Engineer: What is the target, and where on it does the binder sit?

Analyst: It is a BTB domain-containing protein, or possibly one domain of it, from the Colletotrichum gloeosporioides species complex. The site is a mostly helical surface near the C-terminal end of the sequence. Every structure and outcome here is computed, and none rests on a binding measurement.

Engineer: The target sequence is: MSPFGDQDQYLLMSGILSDCMVICGDKSWNLHKTILCTRSSYFKSVLLNNWPEAKISKVEITEYTPDEIDQLIRFIYLGKVNFQPFEKANTILHNCARLWILGDYFNVQALCDEVMDYLTNKVVPRNGRLAEAQGFSLNPQDWLDAGRCIYTEYEKKHKLKDAFLAITLDKIFVRKQAINMREYKTLCREYNQFGTDAMLKLIKDGTTRLQ

The starting design, a 75-residue minibinder, is: MKIVLPIKLKSKGHVGTIVIDDSQSPPEIAEQLERDVKKVVKKLQKKGSSPDDFVELFEQVIDLLEELEERMRRR

Structure prediction before any mutation:
Amino acid sequence: MSPFGDQDQYLLMSGILSDCMVICGDKSWNLHKTILCTRSSYFKSVLLNNWPEAKISKVEITEYTPDEIDQLIRFIYLGKVNFQPFEKANTILHNCARLWILGDYFNVQALCDEVMDYLTNKVVPRNGRLAEAQGFSLNPQDWLDAGRCIYTEYEKKHKLKDAFLAITLDKIFVRKQAINMREYKTLCREYNQFGTDAMLKLIKDGTTRLQ
Amino acid sequence: MKIVLPIKLKSKGHVGTIVIDDSQSPPEIAEQLERDVKKVVKKLQKKGSSPDDFVELFEQVIDLLEELEERMRRR
Repeated sequence: MSPFGDQDQYLLMSGILSDCMVICGDKSWNLHKTILCTRSSYFKSVLLNNWPEAKISKVEITEYTPDEIDQLIRFIYLGKVNFQPFEKANTILHNCARLWILGDYFNVQALCDEVMDYLTNKVVPRNGRLAEAQGFSLNPQDWLDAGRCIYTEYEKKHKLKDAFLAITLDKIFVRKQAINMREYKTLCREYNQFGTDAMLKLIKDGTTRLQ
Repeated sequence: MKIVLPIKLKSKGHVGTIVIDDSQSPPEIAEQLERDVKKVVKKLQKKGSSPDDFVELFEQVIDLLEELEERMRRR
């Protein structure tokens, strides 16, 4: 937790001293250039790149939903993600994928790092232990939604893909329980590269255990 | 002893053969297995793979890996 989280939360909630506005759909936020620009190079580029007679003090975002932008802004100010709602709804994988993509698009590396730390510590198998022993229960629709999200955004090798594939091999392919699952077949059909990636990771992980 | 696993898929027929000499060192076995499976995957990519092709391939490869792990434990 940031030692200045309470002060930044007050600035966010009150809008006091705001000097810019972010707009997404029907929502707007009165925000602070110093906070946005020092924590996101996306906002630095957009807010500090102006025509000679006019500085842009408003940023309209059309690529994401208002709820996603709210999550981004709250992270920029507060420095943490609240994963509890995702845990309760059993939508961890899809929401983590969306948050990582959001952090990547807005160049907020700390958000990407927090998501990966959470996945590594709570979801991805470690030391040969199943994720269920760590309290994680796979939701097949959540898994499919995450896979769609990841494979739409990243064609090449990527750490989010690696985490997704590790979870897949642990939960879906071990003991052959889920390879006949509709969601697995759907993802393979929609993204031919997923089937290839999963097989290659199976072999790499399996041959490492032989050595 | 050599383990010979012809990979046969219902929709594609024979798509490759995995040949492992279980008297070799574990690194040599791992390298050969990776090469053979990569060849099968590349052939599937060229022929147009389906979800069922990967299900069948995963089943066969998982079984082979379990057999190899058991044999390596006994060595």

How do they meet?

Analyst: The binder's first and second helices lie against a hydrophobic patch that includes the target's Phe173, Met199, Leu202, Ile203 and Leu210. Around it, binder residues Asp52, Asp63 and Glu69 form salt bridges with the target's Lys185, Lys176 and Arg209, respectively. Each round's mutations are made on the incumbent, the best design so far, and judged against it.

Engineer: The first round changes Leu65 to Ile and Glu69 to Lys, both in the binder's second helix. What happens?

Analyst: The pair is predicted to be deleterious. Ile65 keeps leucine's contacts with the target's Leu202 and Gly206, but Lys69 replaces the salt bridge to Arg209 with a like charge. Repulsion is a plausible cause, though the mutations are not separated here.

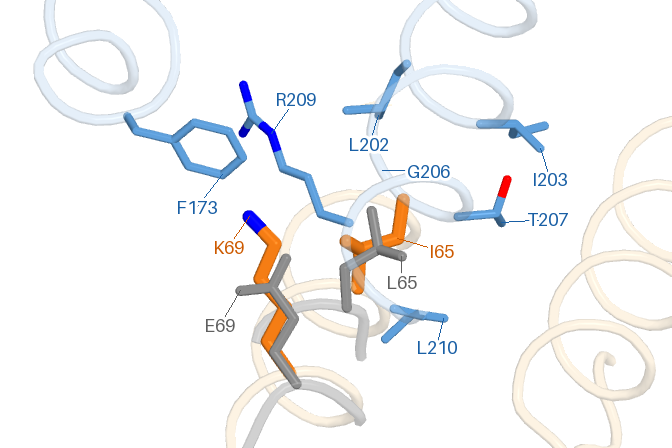
Leu65 to Ile and Glu69 to Lys near the target's Leu202, Gly206 and Arg209, with old side chains gray, new ones orange and target residues blue. The close-ups each come from a single predicted structure, whose polar contacts are dashed; some don't hold up in repeat predictions, and the text doesn't count them.

Engineer: What about Ile29 to Ala in the first helix, with Asp63 to Asn and Glu69 to Asn in the second?

Analyst: This combination is predicted to be deleterious too. Ile29 only grazes the target's Leu210, and alanine makes no steady contact. The uncharged asparagines give up the salt bridges to Lys176 and Arg209, which may be the greater cost.

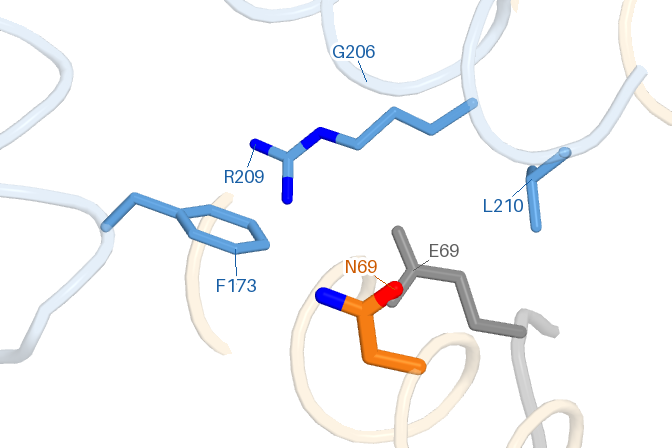
Glu69 to Asn beside the target's Arg209 and Leu210.

Engineer: And Phe54 to Asp with Val61 to Tyr, in the second helix?

Analyst: Together they are predicted to be beneficial, and both enter the incumbent. Phe54 lies on the target's Gly195 and Thr196, whereas Asp54 touches Met199. Val61 contacts Met199, Leu202 and Ile203; the longer tyrosine rests on Leu202 and Gly206 and hydrogen bonds to the backbone of Ile203 and Thr207. Those bonds may help, but neither mutation can take the credit alone.

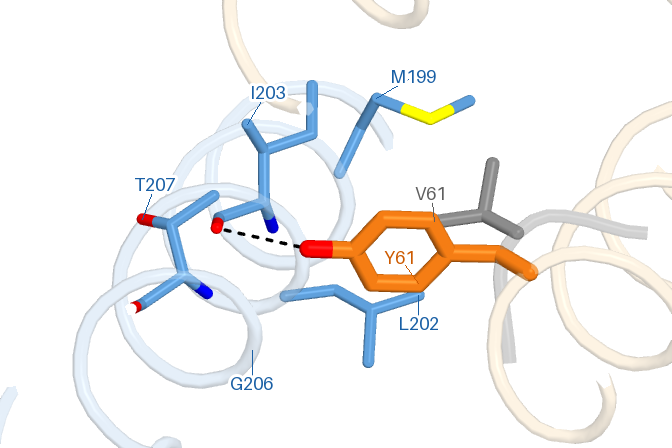
Val61 to Tyr among the target's Leu202, Ile203, Gly206 and Thr207.

Engineer: How does Leu65 to Ile fare by itself?

Analyst: It is predicted to be neutral, so leucine stays. Isoleucine loses the contact that leucine now has with the target's Phe173 but keeps Gly206 and Leu210. This points toward Lys69 as the first round's problem, although the incumbent has changed since.

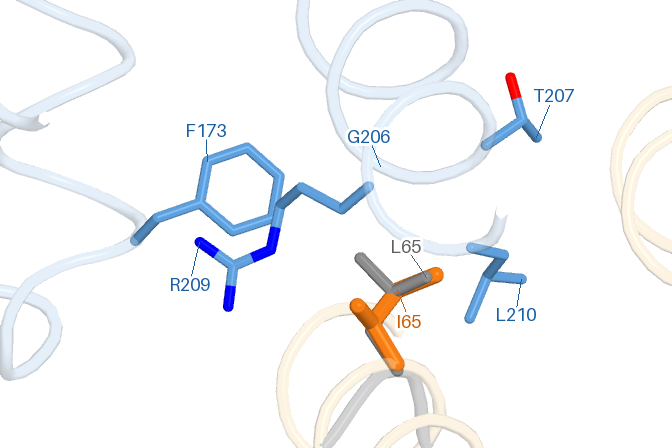
Leu65 to Ile near the target's Phe173, Gly206 and Leu210.

Engineer: Next come Leu57 to Phe and Leu68 to Glu, both in the second helix.

Analyst: They are predicted to be strongly deleterious. Leu57 sits against the target's Met199, while phenylalanine finds no steady partner. Glu68 still meets Leu210, but puts a charge against a hydrophobic side chain. Either change could be costly.

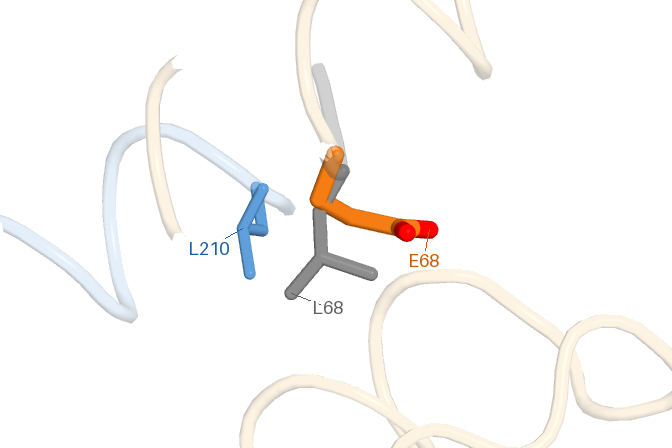
Leu68 to Glu beside the target's Leu210.

Engineer: What follows from Pro26 to Phe in the first helix and Glu59 to Tyr in the second?

Analyst: The effect is predicted to be severely deleterious. Both original residues are peripheral, with Pro26 skimming the target's Leu210 and Gln211, and Glu59 brushing Lys176, Ile179 and Asn180. The variant has no reliable modelled placement, so contacts cannot explain the loss.

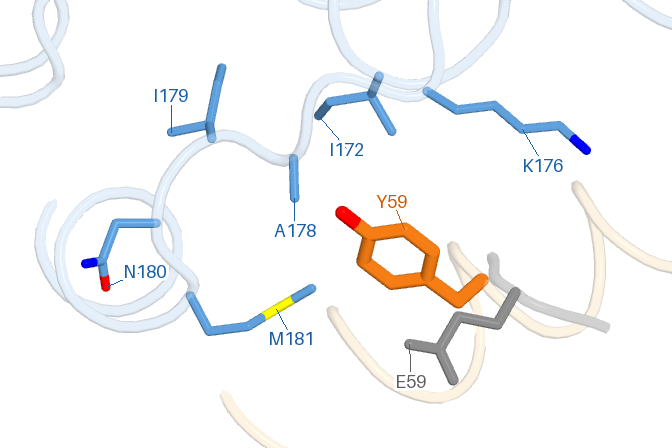
Glu59 to Tyr near the target's Lys176, Ile179 and Asn180.

Engineer: Now take Val37 to Ser in the first helix, with Pro51 to Ala and Ile62 to Leu in the second.

Analyst: The trio is predicted to be beneficial and carries forward. Ser37 keeps valine's contact with the target's Ile203, and Ala51 adds Arg189 to proline's Lys185 and Cys188. Leu62 gives up isoleucine's packing on Ile172, Phe173 and Lys176 and only brushes Leu202. Elsewhere, the binder's Glu34 gains a salt bridge to Lys204. With gains and losses mixed, no single cause stands out.

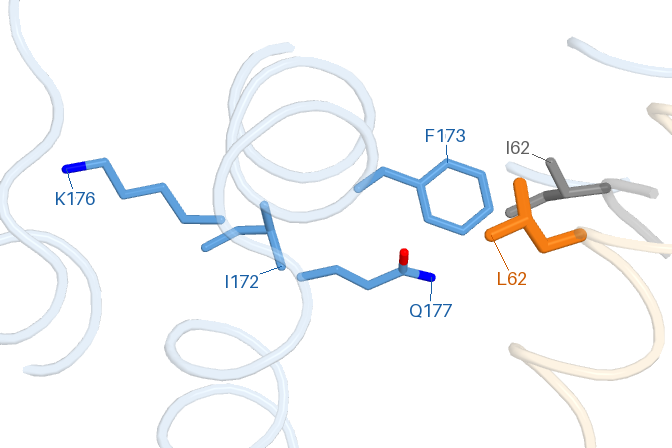
Ile62 to Leu near the target's Ile172, Phe173 and Lys176.

Engineer: What does Leu68 to Phe do?

Analyst: That swap is predicted to be deleterious. Both side chains reach the target's Leu210, but the neighboring binder residue Glu69 loses its packing against Arg209. The bulkier ring may fit this spot less well.

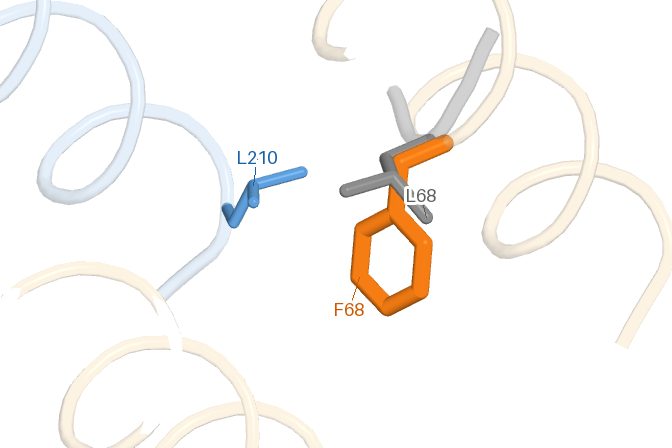
Leu68 to Phe beside the target's Leu210.

Engineer: And Leu68 to Arg?

Analyst: Arginine is predicted to be strongly deleterious. It also touches the target's Leu210, while the binder's Glu34 loses Lys204 and Leu65 loses Leu202. Since all the replacements tried here keep the Leu210 contact, what probably matters is leucine's combination of moderate size and no charge.

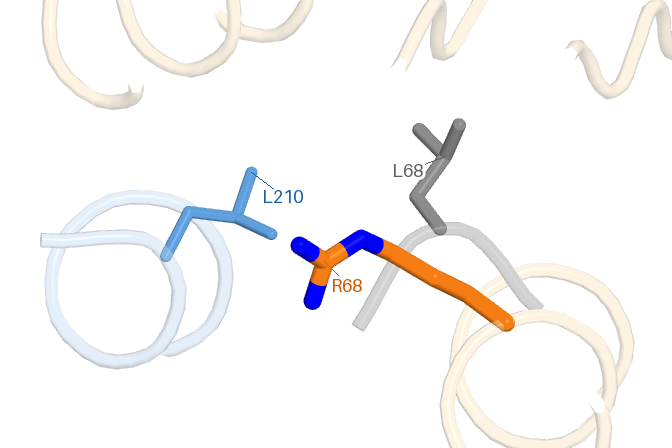
Leu68 to Arg beside the target's Leu210.

Engineer: Suppose Tyr61 goes back to Val.

Analyst: The reversion is predicted to be neutral, and tyrosine remains. In this incumbent Tyr61 contacts the target's Met199 and Ile203 without its earlier hydrogen bonds, and valine covers Met199 and Leu202. Hydrophobic packing from either seems sufficient in this setting.

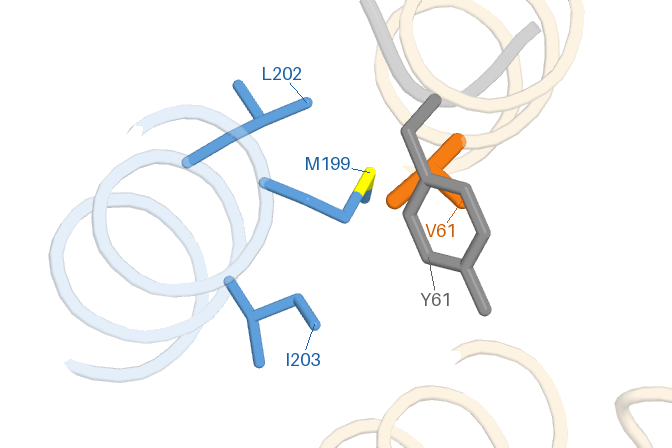
Tyr61 to Val among the target's Met199, Leu202 and Ile203.

Engineer: How about Tyr61 to Phe with Glu69 to Lys?

Analyst: Those mutations are predicted to be deleterious. Phe61 keeps the target's Ile203 but loses Met199, and Lys69 again faces Arg209 with a like charge in place of a salt bridge. Lysine is the common thread with the first round, though phenylalanine may contribute.

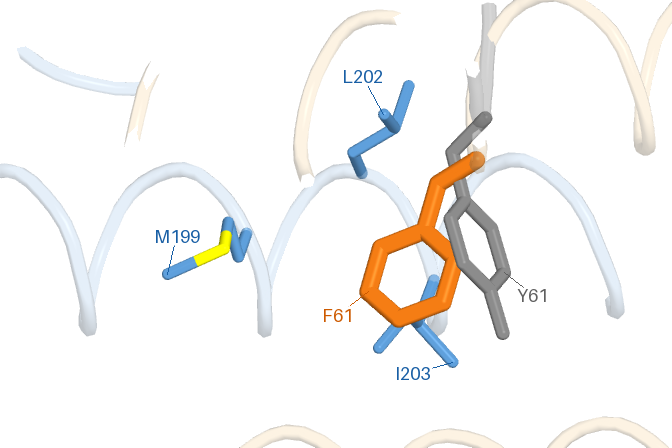
Tyr61 to Phe among the target's Met199, Leu202 and Ile203.

Engineer: Back in the first helix, what about Ser37 to Met?

Analyst: Methionine is predicted to be deleterious. Like serine, it touches the target's Ile203, but the binder's Ala51 loses Cys188 and Arg189, and Leu65 loses Leu202. Other contacts appear, so the longer side chain may be altering how the helices settle.

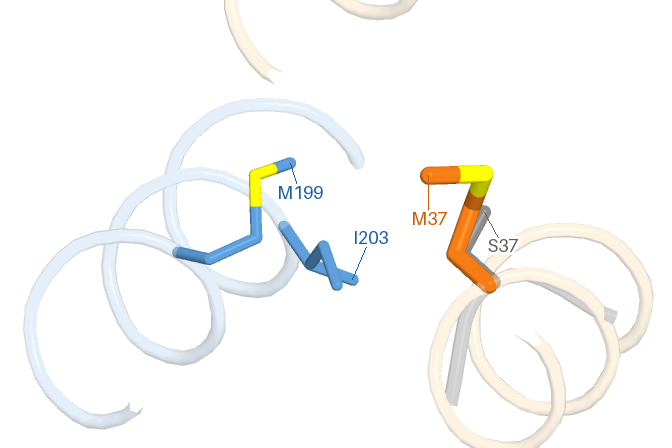
Ser37 to Met near the target's Met199 and Ile203.

Engineer: And Glu34 to Asp with Ser37 to Asn, in the same helix?

Analyst: This round is predicted to be strongly deleterious. Glu34 pairs with the target's Lys204 and rests on Thr207, while aspartate, one carbon shorter, holds neither. Asn37 still touches Ile203. Lost reach at 34 and added bulk at 37 are both possible causes.

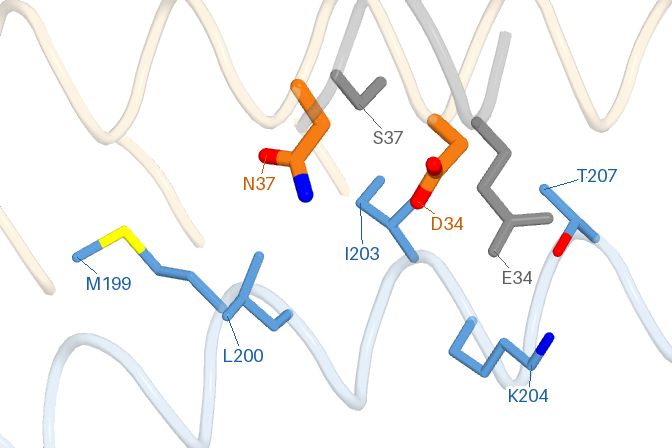
Glu34 to Asp and Ser37 to Asn near the target's Ile203, Lys204 and Thr207.

Engineer: What comes of Val55 to Phe and Phe58 to Pro, in the second helix?

Analyst: They are predicted to be highly deleterious. The binder shifts, and position 55 trades the target's Tyr184 and Lys185 for Ile179 and Asn180. Pro58 keeps phenylalanine's partners, Met199 and Leu202, but proline cannot donate a backbone hydrogen bond and may distort the helix.

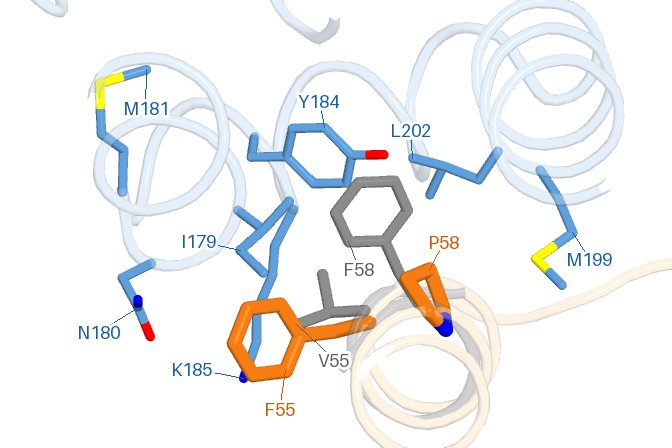
Val55 to Phe and Phe58 to Pro near the target's Ile179, Tyr184, Met199 and Leu202.

Engineer: Consider Glu34 to Tyr, Leu62 to Tyr and, in the loop between the helices, Ser49 to Pro.

Analyst: The set is predicted to be neutral and is not kept. Tyr34 exchanges the salt bridge for packing on the target's Ile203 and Lys204, retaining Thr207. Tyr62 reaches Lys176 instead of grazing Leu202, and Pro49, like serine, just brushes Asn192. The new packing may offset the lost charge pair.

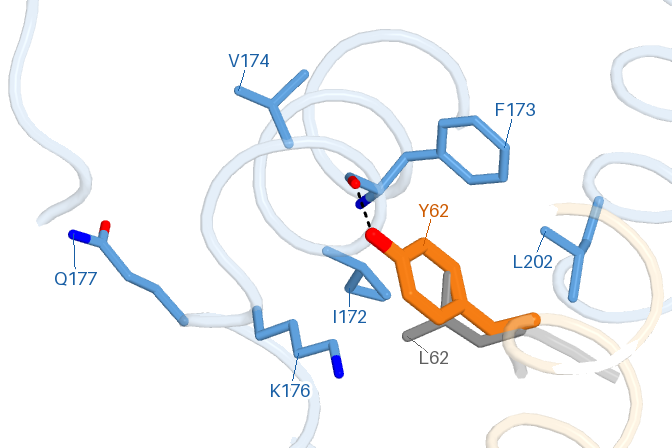
Leu62 to Tyr near the target's Phe173, Lys176 and Leu202.

Engineer: What about Phe58 to Gln?

Analyst: Glutamine is predicted to be beneficial and joins the incumbent. It keeps phenylalanine's contacts with the target's Met199 and Leu202, adds packing on Tyr184, and hydrogen bonds to Tyr184 and the backbone of Gly195. Its amide seems to satisfy polar groups beside the hydrophobic patch that phenylalanine cannot. The binder's Tyr61 also regains its bond to the Ile203 backbone, though Glu34 loses its salt bridge.

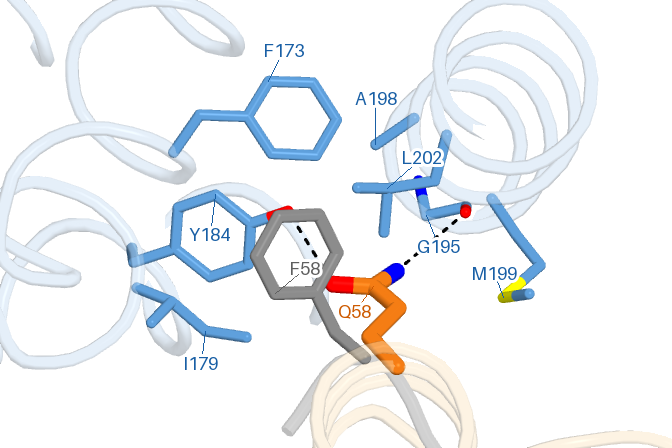
Phe58 to Gln among the target's Tyr184, Gly195, Met199 and Leu202.

Engineer: And Glu34 to Val with Leu57 to Pro?

Analyst: That pairing is predicted to be severely deleterious. In the incumbent, Glu34 lies against the target's Ile203 and Leu57 against Met199, but the variant cannot be placed with confidence. A proline within the second helix could disrupt it, although valine's share is unknown.

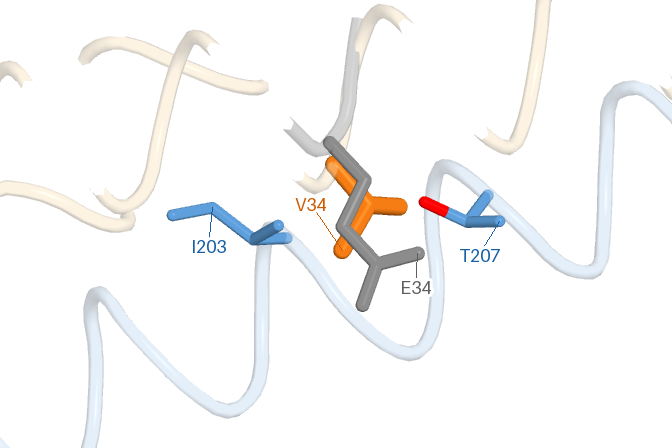
Glu34 to Val near the target's Ile203 and Thr207, with the variant laid onto the earlier design's pose.

Engineer: Which design is best overall?

Analyst: The one from the Phe58 to Gln round, which also carries Val37 to Ser, Pro51 to Ala, Phe54 to Asp, Val61 to Tyr and Ile62 to Leu. It is predicted to be far better than the start, with a confidently modelled interface.

Its sequence is: MKIVLPIKLKSKGHVGTIVIDDSQSPPEIAEQLERDSKKVVKKLQKKGSSADDDVELQEQYLDLLEELEERMRRR

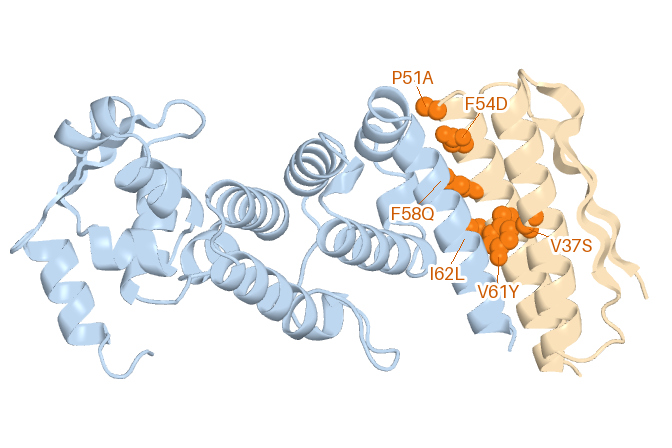
The whole final complex, with the target pale blue, the binder pale orange and side chains that differ from the start as orange spheres.

Engineer: So what does this target want from a binder?

Analyst: The predictions favor a second helix that lays hydrophobic side chains along the patch: Leu57 on the target's Met199, tyrosine or valine at 61 around Met199 and Leu202, Leu62 against Ile172 and Phe173, leucine or isoleucine at 65, and Leu68 on Leu210. Binder position 58 does best with glutamine, which both packs and hydrogen bonds near the target's Tyr184 and Gly195, the only gain traced to a single mutation.

At the rim, they favor keeping the binder's Asp52, Asp63 and Glu69 opposite Lys185, Lys176 and Arg209, though none is tested alone. The first helix appears to suit a small residue at 37 and a long-reaching one at 34, near the target's Ile203.

The predictions argue against phenylalanine or arginine at binder position 68 and methionine at 37. On evidence from combined mutations only, they also disfavor glutamate at 68, lysine at 69, and proline at 57 or 58, within the helix that carries most of the interface.